Client: A lone glycine in a loop borders an otherwise helical site on my target, outer dynein arm docking complex subunit 4 from Euteleostomi, or possibly one domain of it.

Target: MSDPEGETLRSTFPSYMAEGERLYLCGEFSKAAQSFSNALYLQDGDKNCLVARSKCFLKMGDLERSLKDAEASLQSDPAFCKVIA

Starting nanobody: QVQLVESGGGLVQAGGSLRLSCAASGITFSNYVMGWYRQAPGKERELVAGIYVPEDITYYADSVKGRFTISRDNAKNTVYLQMNSLKPEDTAVYYCAALDFGESPERYWGQGTQVTVSS

The predicted pose of the binder on its target:
């Protein structure tokens, strides 16, 4: 297993993801969203993190932020699927 | 192929009501957030109301709380927006959107339906 990003730092993307997931399972959705936000600061645009944070916001009843994060997770490359009516 | 088709828009007097419908095909309402957005002339598209079907979690923009109600009919694969006490500032093109919260989130838009509220 490779060292966390930054190697000597305690605050890494995997550690924030793991803490966010733990908090989510404990029902601490606001704190989970904050942990996922810290992860996104380290790896901007990470799809899995955006999806995780969107689910936190969904549980908090903040559908607006939930949808914004979910939409951002769809932004990956030109192959990104769009359906036009 | 996923399609969302809005209907129910039109011209209505202030204080009146309209009910918008969004008929979906190519999806079934499971693990979707369905939403209504609107875009007034010269403004950015904004989320008006949404519903996360599995847990019946709803959202309303402050400007429409108490006046608009989002609902759904699973048998018809249709989402509704009941708009009461309409005001001129509600004038916009209203878009239905579907967002799949699965492993690979996908977002779909309808073509839009015009709502015009006159004084």

Consultant: Every structure and binding change here comes from a prediction model, with nothing measured at the bench. Numbering runs sequentially along each chain, without an antibody scheme. Edits always refer to the binder.

Client: What do G50I in CDR2 and Y108I in CDR3 do?

Consultant: Computed binding goes down, so the start remains the running best. Binder G50 only grazes target L63, and Y108 has no lasting contact. The variant cannot be placed reliably, leaving the cause open.

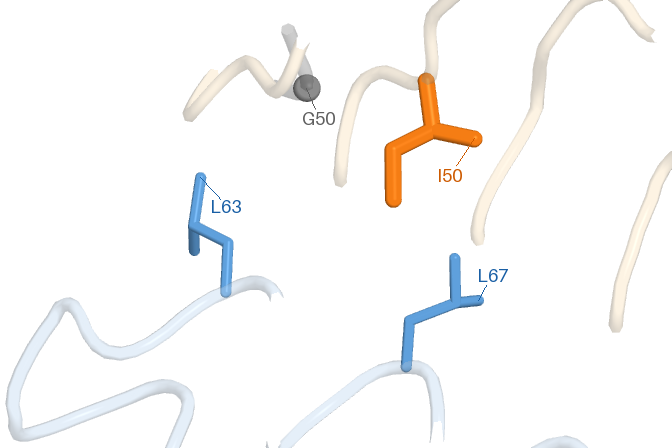
G50I near target L63 and L67, with old side chains gray, new ones orange and target residues blue. These views use one predicted model apiece and draw its polar contacts as dashes; the text counts only contacts that most of the models share.

Client: How about Y59H in CDR2 with P105A in CDR3?

Consultant: The prediction hardly moves. Histidine keeps the tyrosine's contacts with target L63 and E64, while alanine holds target V51 but loses L74. The binder shifts, its V33 reaching target L58 and its G102 backbone hydrogen-bonding to target K55, perhaps in compensation.

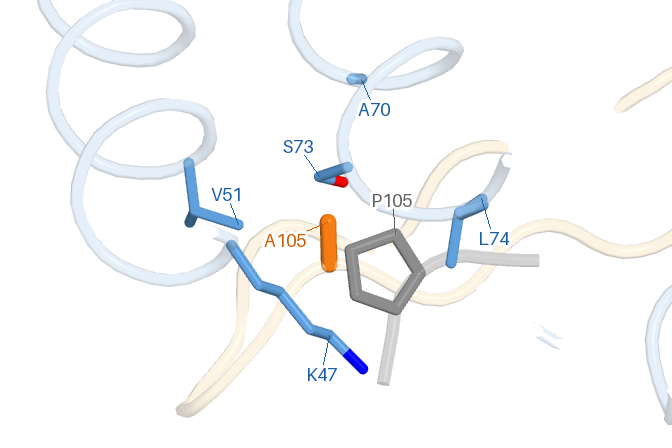
P105A beside target V51, A70 and L74.

Client: And E55D in CDR2 with P105Y?

Consultant: They tie with the start in silico. Binder position 55 makes no steady contact either way. Tyrosine gives up target L74 but touches V51, K55 and A70 and hydrogen-bonds to S54. In the shifted pose, binder Y37 also bonds to target E71, yet these additions bring no net benefit.

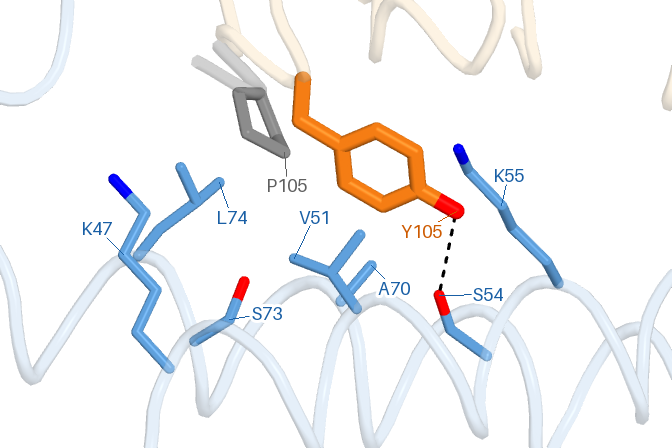
P105Y among target V51, S54, K55, A70 and L74.

Client: What about E106V and R107H, both in CDR3?

Consultant: Computed binding stays level. Valine loses a faint contact with target L74. Histidine gives up arginine's salt bridge to target E71 but rests against E71 and L74. The binder moves and its Y37 hydrogen-bonds to E71, so the bridge looks replaceable.

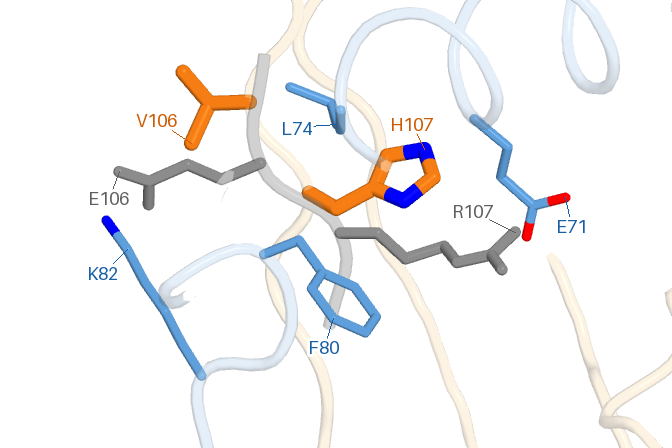
R107H and E106V near target E71 and L74.

Client: Suppose E55D comes with E106R?

Consultant: The calculation is indifferent, and the start stands. Binder position 55 still has no steady partner, and 106 skims target L74 with either charge, suggesting that both are peripheral.

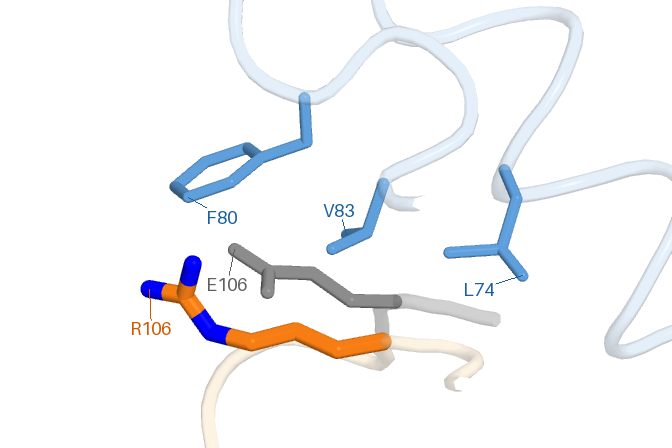
E106R near target L74, F80 and V83.

Client: What happens with F101M and P105V in CDR3?

Consultant: That is a predicted gain, and the variant becomes the running best. Methionine keeps target S54 and L58, trading K55 for A70. Valine keeps target V51 and L74 and adds A70, a nonpolar patch that plausibly suits its branched side chain. Binder L99 loses A70, while the G102 backbone bonds to target K55. Neither edit can take sole credit.

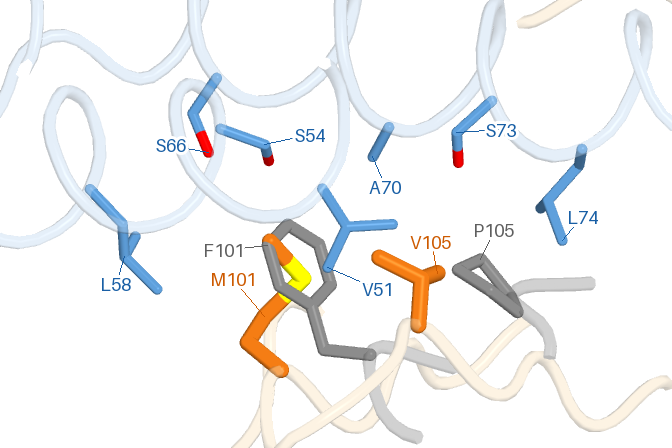
F101M and P105V facing target V51, S54, L58, A70 and L74.

Client: On that design, how do I57V in CDR2 and E103L in CDR3 fare?

Consultant: There is no appreciable predicted change, so neither is kept. Valine stays against the target's loop glycine, G61, and adds L63. Binder position 103 brushes target V51 and K55 as glutamate and only V51 as leucine, apparently too far out to exploit a greasy side chain.

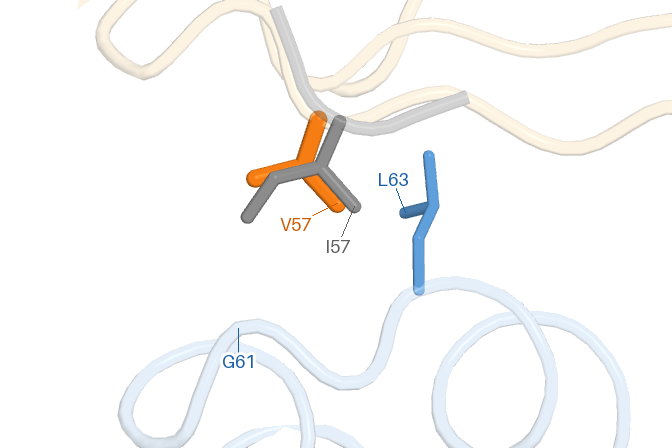
I57V beside target G61 and L63.

Client: And Y52R in CDR2 with R107N?

Consultant: The pair is strongly disfavored by the calculation, and no dependable pose emerges. In the running best, binder Y52 leans on target L58, while R107 bridges to target E71 and touches L74. A charge beside leucine may be costly, though the shorter asparagine could also matter.

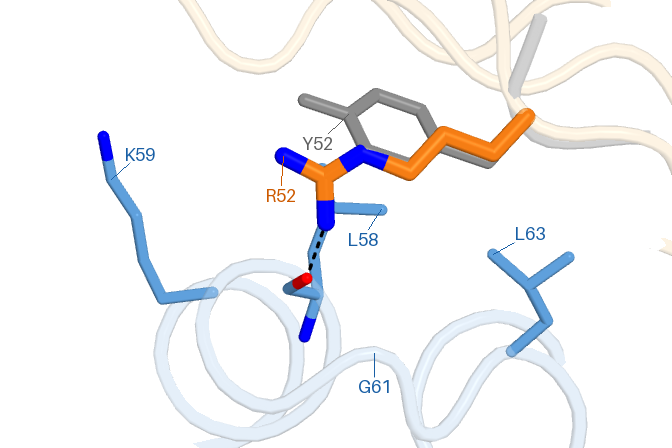
Y52R near target L58, K59, G61 and L63.

Client: What about Y52F with E55H?

Consultant: This variant roughly matches the running best in silico and is set aside. Phenylalanine keeps target L58, suggesting the hydroxyl is dispensable, and histidine finds no steady partner. Binder Y37 gains contact with target E71 as G102 loses its bond to target K55.

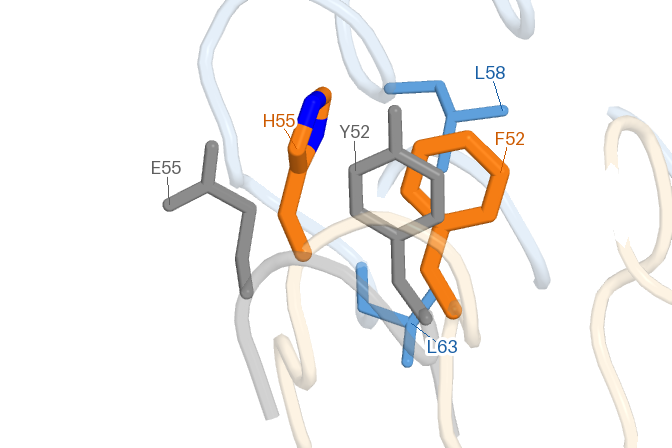
Y52F and E55H, with target L58 and L63.

Client: How does V33T in CDR1 go with V105G?

Consultant: Computed binding drops sharply, with no trustworthy placement. Binder V33 normally nestles among target L58, L63 and L67, and V105 covers target V51, A70 and L74. Threonine brings a hydroxyl to the leucines and glycine removes a side chain, so either could undermine nonpolar packing.

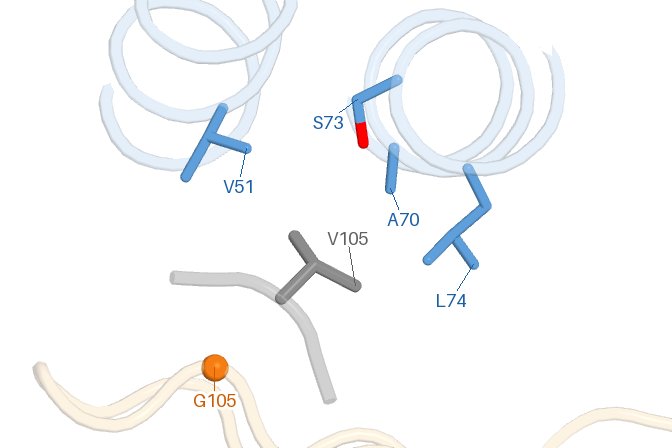
V105G overlaid on the earlier design's pose, with target V51, A70 and L74.

Client: What of T58V in CDR2 together with M101F?

Consultant: The variant outperforms the running best in silico and replaces it. Binder position 58 only grazes target L63, before and after. The restored phenylalanine keeps target L58 and A70 but loses S54. A rigid ring may fit that surface better, although the contacts alone don't explain the gain.

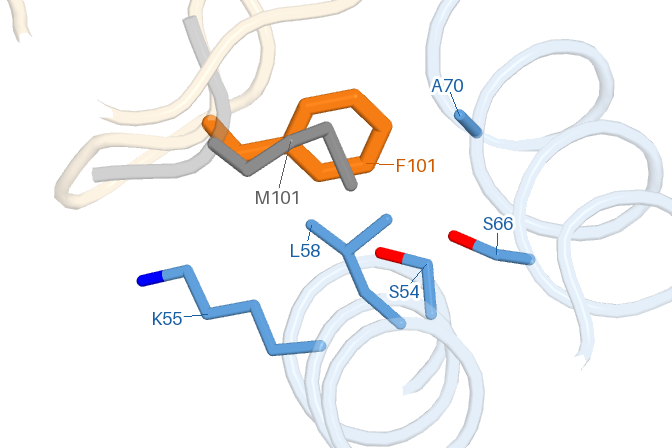
M101F among target S54, L58 and A70.

Client: And F101M with E103Q?

Consultant: Here there is a predicted loss. Methionine holds target A70 but lets go of L58, while glutamine skims target V51 and K55 as glutamate does. That supports a ring at binder position 101, though losing the neighboring charge may contribute.

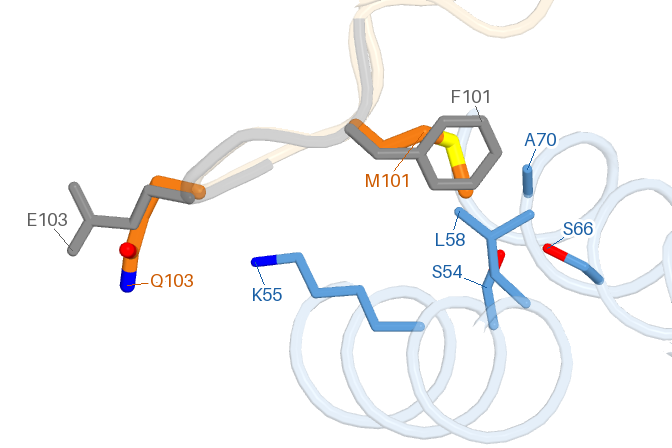
F101M and E103Q, with target K55, L58 and A70.

Client: How do Y59L and V105R compare?

Consultant: They underperform badly in silico, and the model settles on no convincing arrangement. The edits remove a ring spanning target L63, E64 and L67 and introduce a long, charged side chain where valine meets target V51, A70 and L74. Either could be responsible.

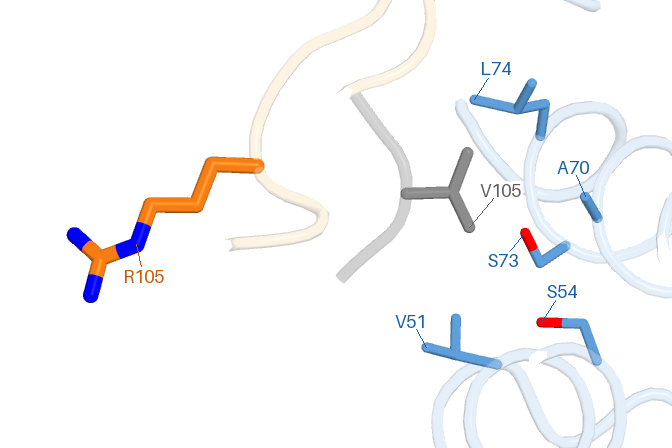
V105R superimposed on the earlier design's pose, near target V51, A70 and L74.

Client: What if G50I is paired with Y59W?

Consultant: That is computed to be unfavorable. Isoleucine reaches target L63 and L67, but tryptophan keeps only L63, dropping E64 and L67. The binder shifts and its V33 also loses L67, so the added bulk may displace existing contacts.

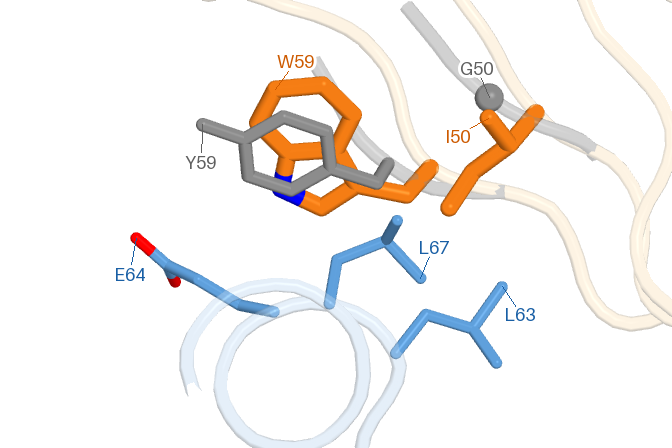
Y59W and G50I beside target L63, E64 and L67.

Client: And V58W with F101W?

Consultant: The calculation disfavors them. Binder position 58 still only brushes target L63. W101 retains target L58 and A70, adds S54 and K55, and hydrogen-bonds to S54. Those extra contacts don't account for a loss, and either large ring might be awkward to accommodate.

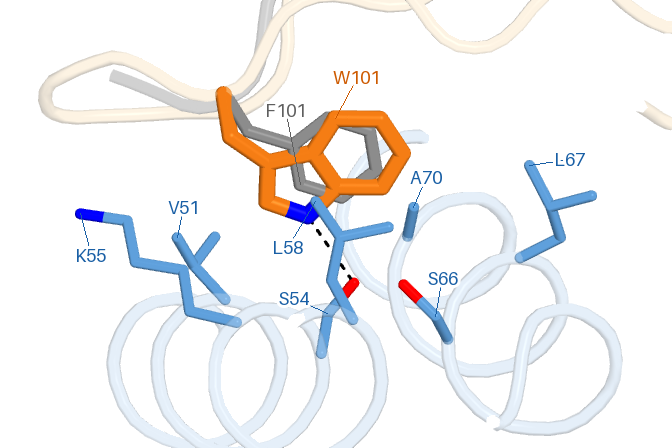
F101W among target S54, K55, L58 and A70.

Client: What does I57V do alongside G102E in CDR3?

Consultant: Computed binding falls. Valine now only skims target G61 and L63, while E102 keeps the backbone bond to target K55 without forming a salt bridge. Since I57V is tolerated in an earlier pairing, losing glycine's flexibility is a possible cause.

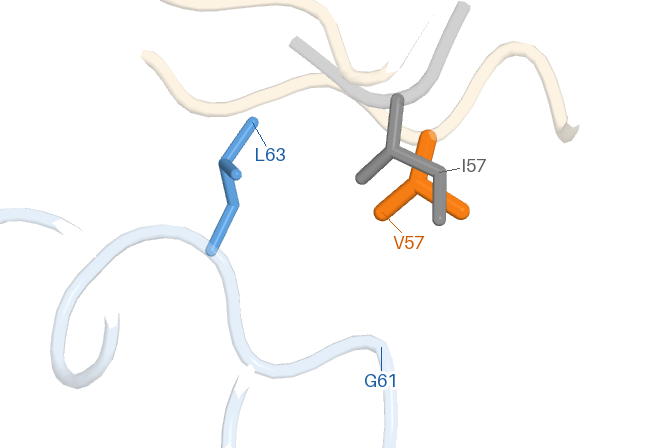
I57V near target G61 and L63.

Client: How about Y52F with Y59K?

Consultant: The predicted loss is large. Lysine forms a salt bridge with target E64 and keeps L63 but loses L67. Phenylalanine keeps target L58 but loses L63, and the binder shifts. With Y52F tolerated earlier, I suspect the charge pair cannot replace Y59's ring against the leucines.

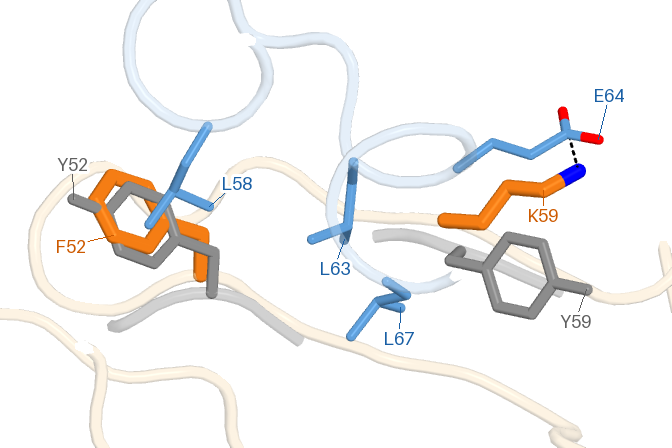
Y59K and Y52F facing target L58, L63, E64 and L67.

Client: And L99F in CDR3 with V105I?

Consultant: The variant is favored by the calculation and becomes the running best. Where leucine only grazes target L67 and L74, phenylalanine lies against L67, A70 and E71, plausibly filling spare room. Isoleucine keeps target V51 and A70 but loses L74. Binder F101 trades target A70 for S54, and new hydrogen bonds join binder Y59 to target E64 and the binder's E103 backbone to target K55. The two edits' contributions can't be separated.

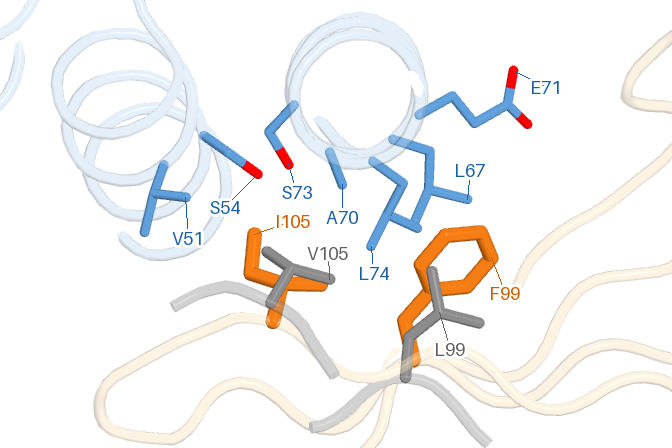
V105I and L99F among target V51, L67, A70, E71 and L74.

Client: Which design is best overall?

Consultant: That one, carrying T58V, L99F and P105I relative to the start. Its predicted binding is far better, with moderate confidence in the modelled interface.

Final nanobody: QVQLVESGGGLVQAGGSLRLSCAASGITFSNYVMGWYRQAPGKERELVAGIYVPEDIVYYADSVKGRFTISRDNAKNTVYLQMNSLKPEDTAVYYCAAFDFGESIERYWGQGTQVTVSS

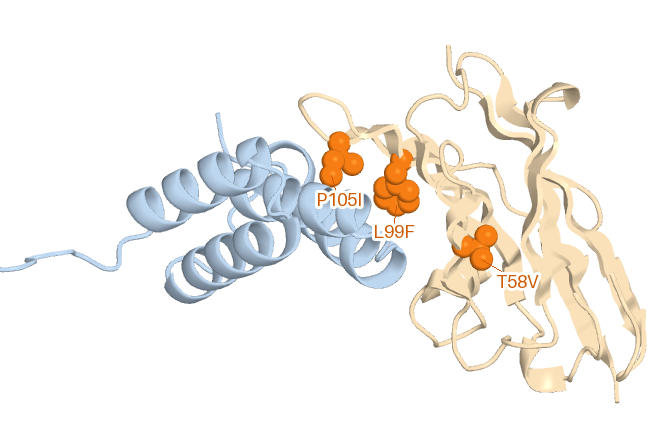
The final complex, target pale blue and binder pale orange, with side chains that differ from the start as orange spheres.

Client: So what does this target want from a binder?

Consultant: The predictions favor nonpolar coverage of target L58, L63 and L67, supplied by binder V33, framework L47, I57 and aromatic rings at 52, 59, 99 and 101. They favor a branched hydrophobic residue at binder 105, against target V51 and A70. Around that core, binder Y37 and Y59 hydrogen-bond to target E71 and E64, the backbones of binder G102 and E103 engage target K55, and binder R107 touches target L74.

With every edit made in a pair, the cautions are tentative. The predictions argue against charges at binder 52, 59 and 105, polarity at 33, glycine at 105, replacing G102, and extra bulk at 50, 58, 59 or 101. An added salt bridge or hydrogen bond does not guarantee better computed binding, and well-fitted nonpolar packing appears to matter more.